The target, a phosphohistidine phosphatase from Arcobacter sp.: MKKLYLLRHAKSSWEDSSLKDIDRPLNNRGKNQVKYMKEFVLKNNIKPDLILCSTSNRTKLTVNGIFDKKNCVFIDSLYHASSTEIMGIIKKVEKQIDSLMIIGHNPGLNEFAYGLINFENNIQTASLIEIDILIDDWKDFHKNDSKFVSYTNPPKKK

The starting minibinder, 67 residues long: QDSLEKLSPEEQVIGRDFLRKLKRARREGLPPVHAEGLTPSEYFYGMNMFDEKFDQDEIEEWIEEVQ

This is the structural model for those sequences.
Amino acid sequence: MKKLYLLRHAKSSWEDSSLKDIDRPLNNRGKNQVKYMKEFVLKNNIKPDLILCSTSNRTKLTVNGIFDKKNCVFIDSLYHASSTEIMGIIKKVEKQIDSLMIIGHNPGLNEFAYGLINFENNIQTASLIEIDILIDDWKDFHKNDSKFVSYTNPPKKK
Amino acid sequence: QDSLEKLSPEEQVIGRDFLRKLKRARREGLPPVHAEGLTPSEYFYGMNMFDEKFDQDEIEEWIEEVQ
């Protein structure tokens, strides 16, 4: 059995209009969301064997704020990846990886979760979806073996 | 209403139409992803347009208030 985590980046800032999209940092709410999720992953002993993270500043700040020690690879094609691109990336993960986290962007992340586990809600910033996958090898990954476990959303005012 | 002015004029027109469809879905007891006149992809793109700049509770209020 494999475990898949989907994490949307924390809330980003629009204060500096001169920045390219890929360079936008977190806003104050995003920083608070990261603090909440750091405590959450520590309390629940969430330690993915591998994290695949988009190369944007907001995803980098999210992963680096939540996890102190991690096996994280930054992947250009996760930046605004479509559902199909996310699927293709997951299928290439090595068999020995038992728990995988994808850190990315909407709408592609939401469309992926919708197709995989019929997740019918908006994935909010810094929210974590946990999915159990009844497979032995990521190359055999497909939607029929996926089971929704939980959705964790940081509180707005904390 | 003042918060919607952060969107471009084109985004405001598209955004109000989107909110009306979600309001109708809520009134009809449908999940918002199944709103009449939207594909699931259009729902996710529309939510992302709002959610990038606004909080979920602001969006929920606007769904109730849109004409």

At one end of the site, the target's Pro107, Asn110, Glu111 and Tyr114 formed a helical surface beside Glu120. At the other lay Trp14 and the basic Arg8, Lys11, Arg24, Arg29 and Lys156. The binder met them with helix 2, its flanking loops and the start of helix 3. Residues numbered 30 to 57 below are the binder's, and all others the target's. Every structure and every effect on binding was computed, not measured.

The first variant carried F44P and D55Q, and the predicted call was far worse than the start. Phe44, in helix 2, had rested against the target's Asn110, Glu111 and Tyr114, while the loop residue Asp55 had paired with Arg29 and Lys156. The variant could not be placed reliably. Proline disrupts helices and glutamine lacks charge, so either swap could have been responsible.

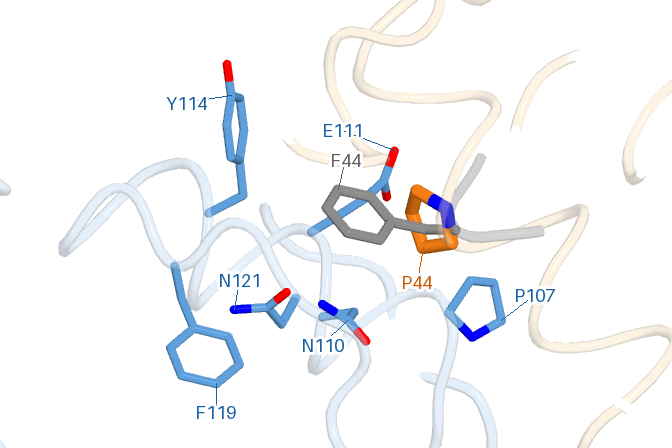
F44P near the target's Asn110, Glu111 and Tyr114, with the old side chain gray, the new one orange and target residues blue. These views use one predicted model apiece and draw its polar contacts as dashes; some don't hold up in repeat predictions, and the text doesn't count them.

The variant with Y43F and D55V was predicted to bind more weakly than the working design, still the starting sequence. Position 43 in helix 2 only grazed the target with either ring. Val55 gave up the salt bridges to Arg29 and Lys156, and the binder's Asp51 lost its bridge to Lys11. Lost charge pairing seemed the likelier cause.

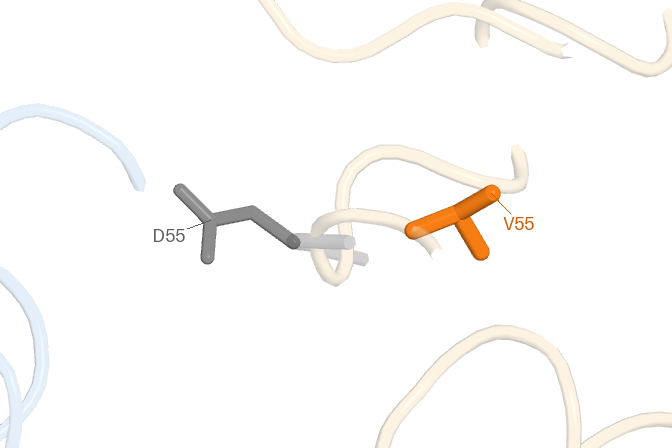
D55V, with the old binder laid onto the new pose and no target residue close enough to draw.

V33T with N48D reduced predicted binding. In the loop, Thr33 kept valine's contacts with Tyr114 and Glu120 and added a hydrogen bond to the latter. In helix 2, Asp48 still touched Pro107 but lost asparagine's hydrogen bond to Arg8 and its contact with Asn106. A negative charge near an arginine had not guaranteed a salt bridge.

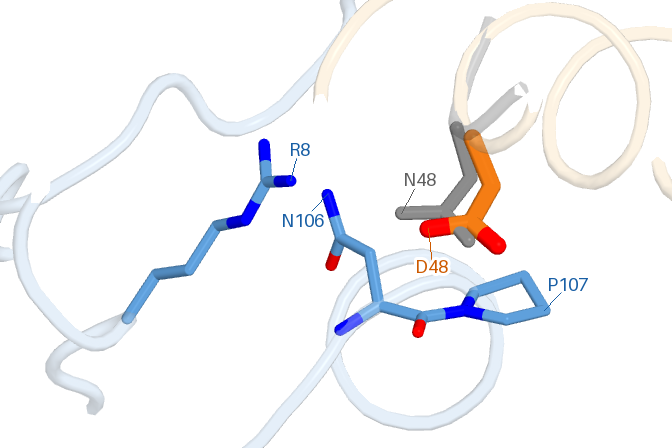
N48D beside the target's Arg8, Asn106 and Pro107.

P32G and Y45H against the working design: stronger, by prediction. Loop position 32 made no lasting contact before or after, and His45 in helix 2 lay against Pro107 as tyrosine had. The contacts did not explain the gain. Both swaps were carried forward.

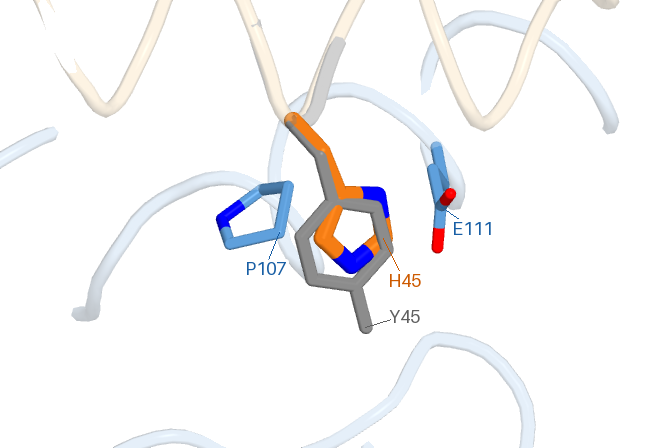
Y45H beside the target's Pro107 and Glu111.

For D51S with F54Y, the computed call was better. Asp51, in helix 2, had formed salt bridges with Arg8 and Lys11 and a hydrogen bond to Asn122. Ser51 instead hydrogen-bonded to Arg8 and kept the backbone bond to Lys11, while Tyr54 in the loop retained phenylalanine's backbone bond to Lys11. A small neutral group may be cheaper to bury than a carboxylate, though neither swap was tested alone. This became the working design.

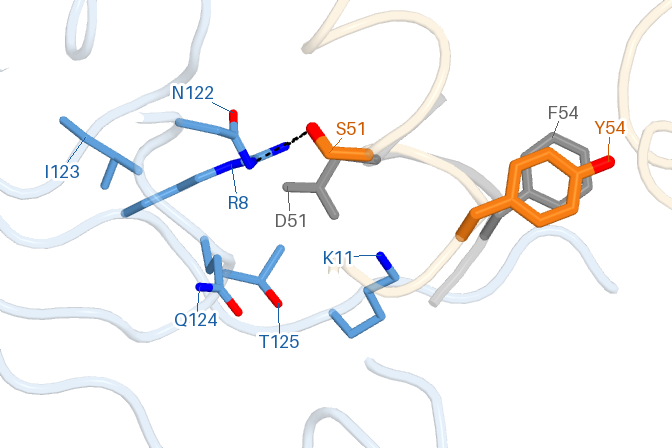
D51S and F54Y near the target's Arg8, Lys11 and Asn122.

A variant with V33L and Q56Y was expected to bind far more weakly than the working design. Val33 had nestled against Tyr114 and Glu120. Gln56, in helix 3, had been hydrogen-bonding to Asn122 and leaning on Gln124. No dependable pose emerged, so crowding by either larger side chain remained a guess.

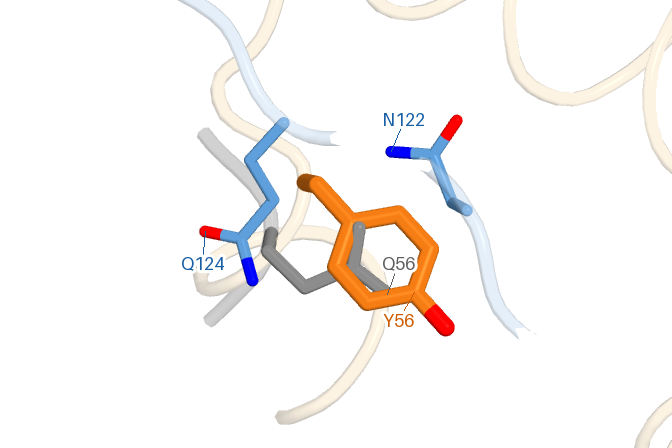
Q56Y near the target's Asn122 and Gln124, with the variant laid onto the earlier design's pose.

E52A with D57N lowered modelled binding. Ala52, in helix 2, kept the backbone hydrogen bond to Trp14 but lost glutamate's salt bridges to Arg8 and Arg24. Asn57, in helix 3, touched Lys156 without aspartate's charge pairing. Both swaps removed an acid facing basic residues, which probably accounted for the decline.

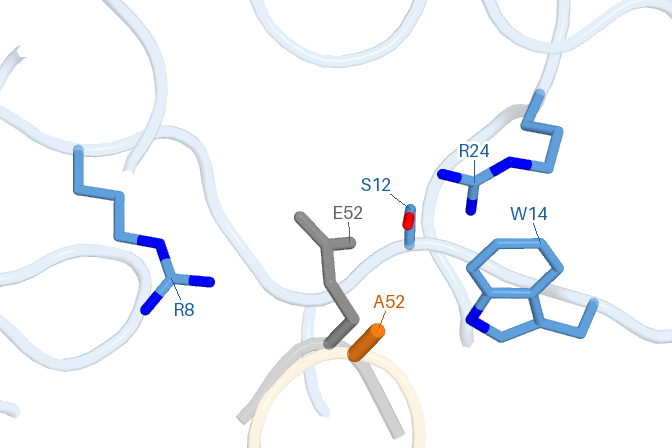
E52A among the target's Arg8, Trp14 and Arg24.

Y54V and D55Y against the working design: much weaker in the prediction. Val54 preserved the backbone bond to Lys11. Tyr55 lay along Arg29 and Lys156, but Asp55 had been forming salt bridges with these and with Lys11. Contact without charge was apparently a poor substitute, although losing the ring at 54 may also have mattered.

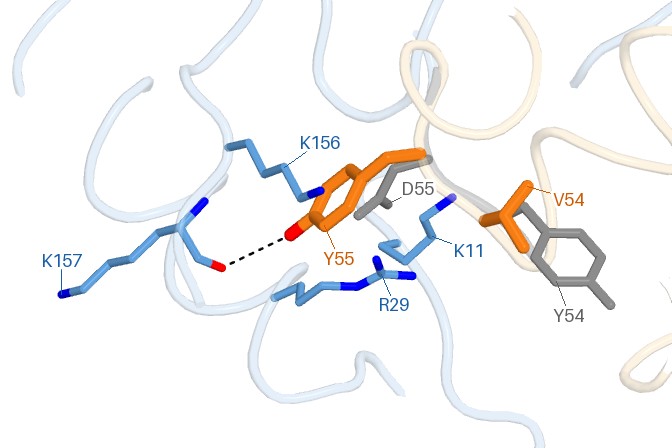
D55Y and Y54V near the target's Lys11, Arg29 and Lys156.

S51A with Q56Y drew a predicted call of far worse. Ala51 lost serine's hold on Arg8 and Lys11, and the binder shifted, with Tyr56 now against Arg8, Asn106 and Pro107 instead of Asn122 and Gln124. The Asn48 bond to Arg8 and the Asp55 bridge to Lys156 also broke, suggesting that these polar contacts depended on a precise fit.

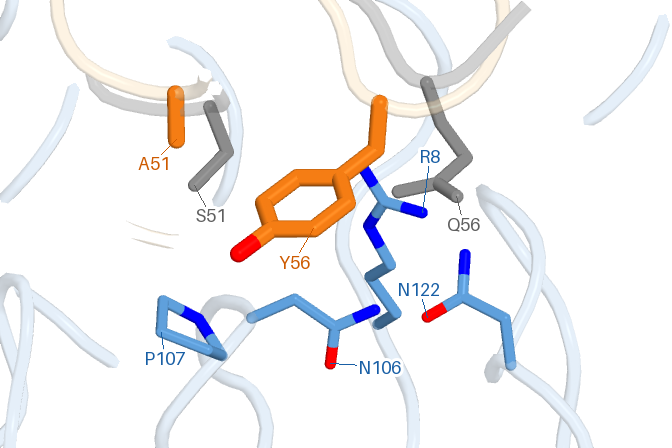
Q56Y and S51A near the target's Arg8, Asn106, Pro107 and Asn122, with the old binder laid onto the new pose.

The variant with P31R and Q56L was computed to bind far more weakly than the working design. In the loop, Arg31 made a salt bridge with Glu120, which proline had only brushed. Leu56 stayed against Gln124 but could not hydrogen-bond to Asn122. The new bridge may have been too exposed to repay the loss of that bond.

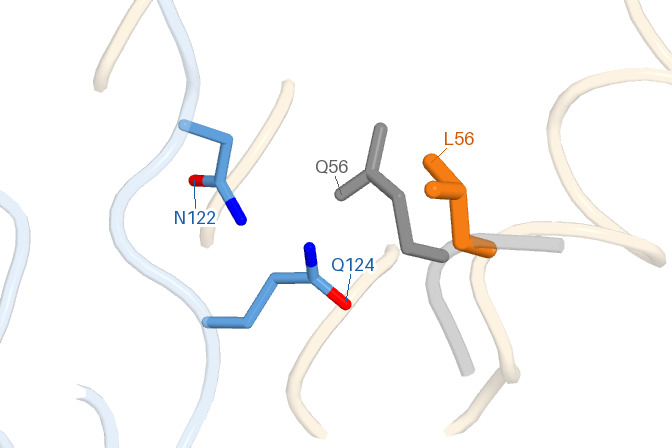
Q56L beside the target's Asn122 and Gln124.

F44L with D55E sharply reduced predicted binding. Leu44 touched Asn110 and Glu111 but no longer reached Tyr114. Glu55 kept the salt bridge to Arg29 and lost those to Lys11 and Lys156. Both swaps were chemically conservative, so shape and length seemed to matter as well as character.

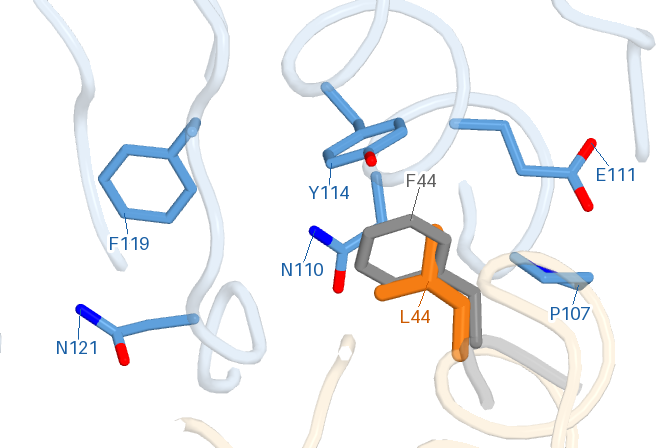
F44L near the target's Asn110, Glu111 and Tyr114.

M47Q and Q56E against the working design: far weaker, as modelled. Met47 in helix 2 had rested on Asn122, the residue to which Gln56 was hydrogen-bonded. The variant had no trustworthy pose. Losing methionine's nonpolar contact or exchanging an amide for an acid could each have unsettled this patch.

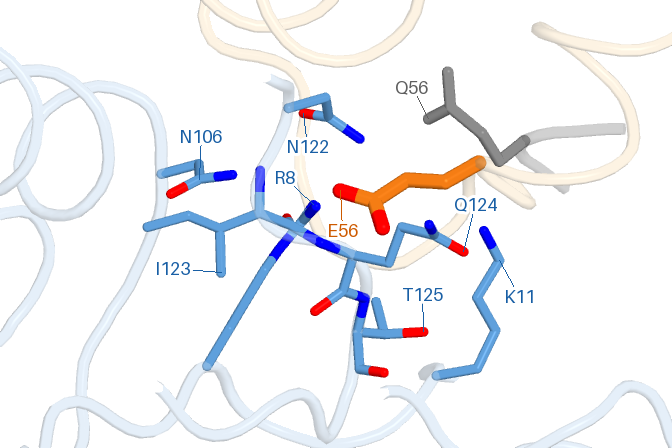
Q56E near the target's Asn122 and Gln124, with the variant laid onto the earlier design's pose.

For S41D with E52D, the predicted call was worse. Ser41 in helix 2 had hydrogen-bonded to Glu111, whereas Asp41 set one negative charge beside another. The shorter Asp52 still paired with Arg8 but no longer with Arg24, and Asn48 lost its bond to Arg8. Repulsion and reduced reach were both plausible costs.

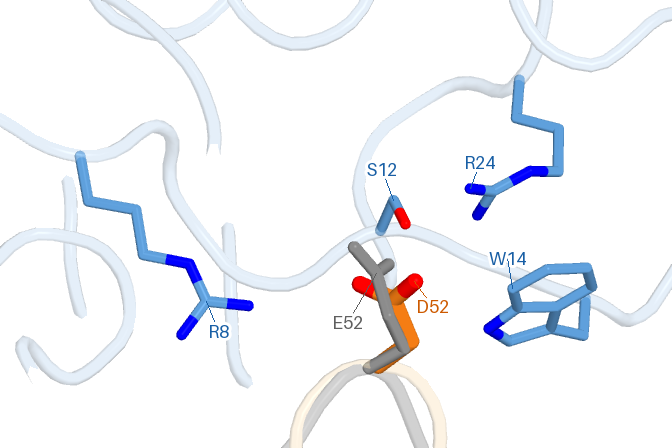
E52D among the target's Arg8, Trp14 and Arg24.

A variant with E52Y and K53R was predicted to bind much more weakly than the working design. Tyr52 lay against Trp14 but gave up the salt bridges to Arg8 and Arg24, and Asp55 lost its bridge to Lys156. Arg53, at the end of helix 2, touched Trp14 as lysine had. The missing acid was the more obvious suspect.

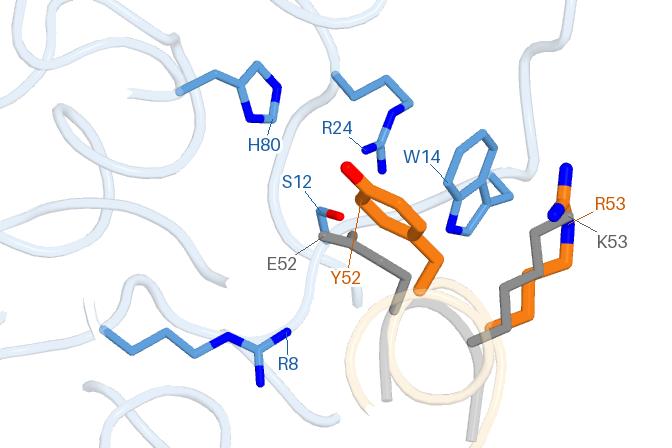
E52Y and K53R near the target's Arg8, Trp14 and Arg24.

P31S with G46L boosted predicted binding. Ser31 settled against Glu120 and hydrogen-bonded to it, where proline had scarcely made contact, and Ser51 gained a bond to Asn122. Leu46, like glycine, had no lasting contact with the target, but leucine favors helices and may have steadied helix 2. Credit could not be divided, and both swaps entered the working design.

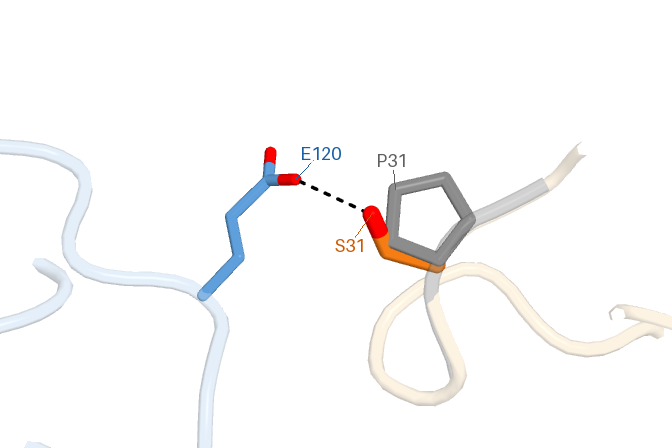
P31S beside the target's Glu120.

H34F and F44Y against the working design: far weaker, by computation. In the loop, Phe34 lost histidine's hydrogen bond to Glu120 and merely skimmed Tyr114. Tyr44 kept phenylalanine's contacts and added a bond to the backbone of Phe119. Farther away, Asp55 lost its bridges to Lys11 and Lys156, so the cost may have spread along the interface.

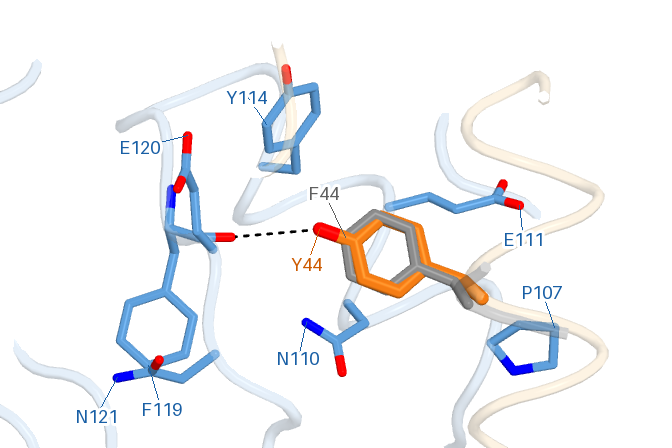
F44Y near the target's Asn110, Glu111, Tyr114 and Phe119.

L30R with K53Y received a modelled call of far worse. Loop position 30 stayed clear of the target either way. Tyr53 lost lysine's contact with Trp14, and the bonds from Asn48 to Arg8 and from Ser51 to Asn122 disappeared. Lysine's flexible chain may have suited this spot better than a rigid ring.

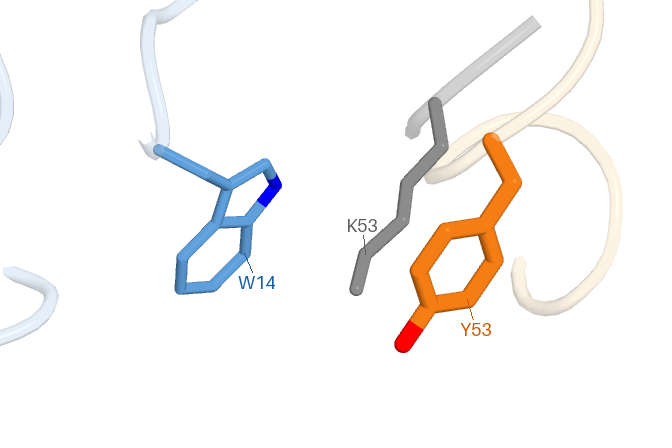
K53Y with the target's Trp14.

The variant with S41Q and N48S was expected to bind more weakly than the working design. Gln41 lost serine's hydrogen bond to Glu111. Ser48 stayed against Asn106 and Pro107 but bonded to the Asn106 backbone in place of Arg8, and His45 left Pro107. Polar groups here seemed to need the right length to meet their partners.

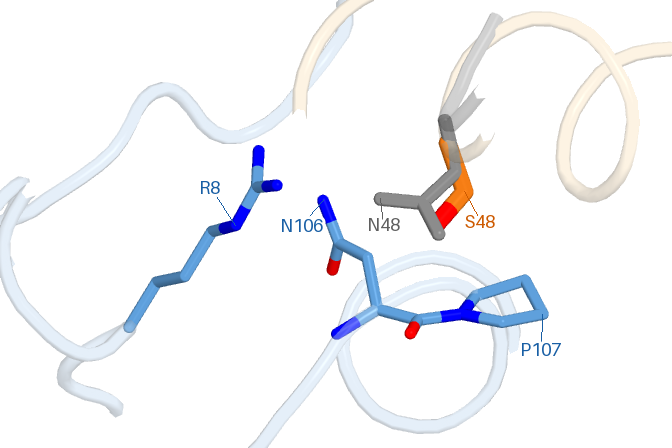
N48S beside the target's Arg8, Asn106 and Pro107.

S51D with K53Y greatly reduced predicted binding. Asp51 regained its salt bridges to Arg8 and Lys11, and this time Tyr53 did touch Trp14. The contacts did not explain the drop, though it agreed with the earlier results favoring serine at 51 and lysine at 53.

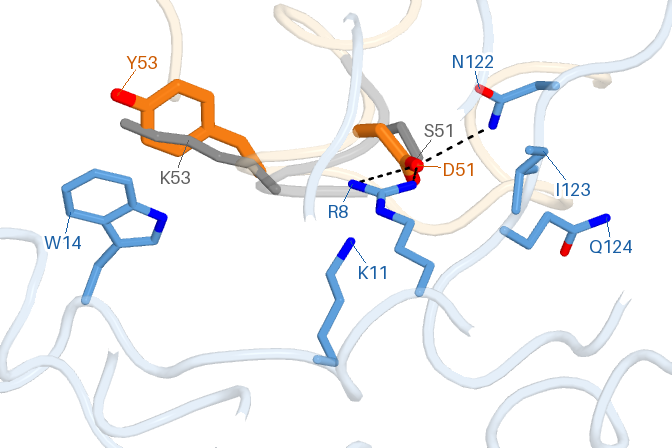
S51D and K53Y near the target's Arg8, Lys11, Trp14 and Asn122.

The best design overall carried P31S, P32G, Y45H, G46L, D51S and F54Y. It had a confidently modelled interface and was predicted to bind far better than the start.

Its sequence: QDSLEKLSPEEQVIGRDFLRKLKRARREGLSGVHAEGLTPSEYFHLMNMFSEKYDQDEIEEWIEEVQ

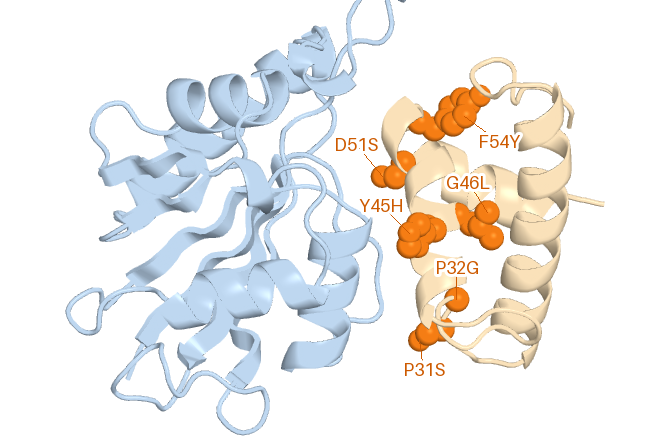
The whole final complex, with the target pale blue, the binder pale orange and side chains that differ from the start as orange spheres.

Because swaps always came in pairs, preferences at single positions remained inferences. At the basic end of the site, the predictions favored acids of particular lengths: Glu52 for the target's Arg8 and Arg24, and Asp55 for Lys11, Arg29 and Lys156, with Lys53 against Trp14. In the middle they favored neutral hydrogen-bonding side chains, with Asn48 and Ser51 meeting Arg8, and Ser51 and Gln56 meeting Asn122. On the helical surface they favored Phe44 against Tyr114, His45 against Pro107 and a small Ser41 beside Glu111. Ser31 and His34 supplied hydrogen bonds to Glu120, with Val33 fitted alongside.

The predictions argued against removing or resizing the acids at 52 and 55, replacing Phe44 or Gln56, putting tyrosine at 53, and placing an acid at 41, 48 or 51. An added salt bridge was no assurance of a predicted gain when the fit of the rest of the interface also changed.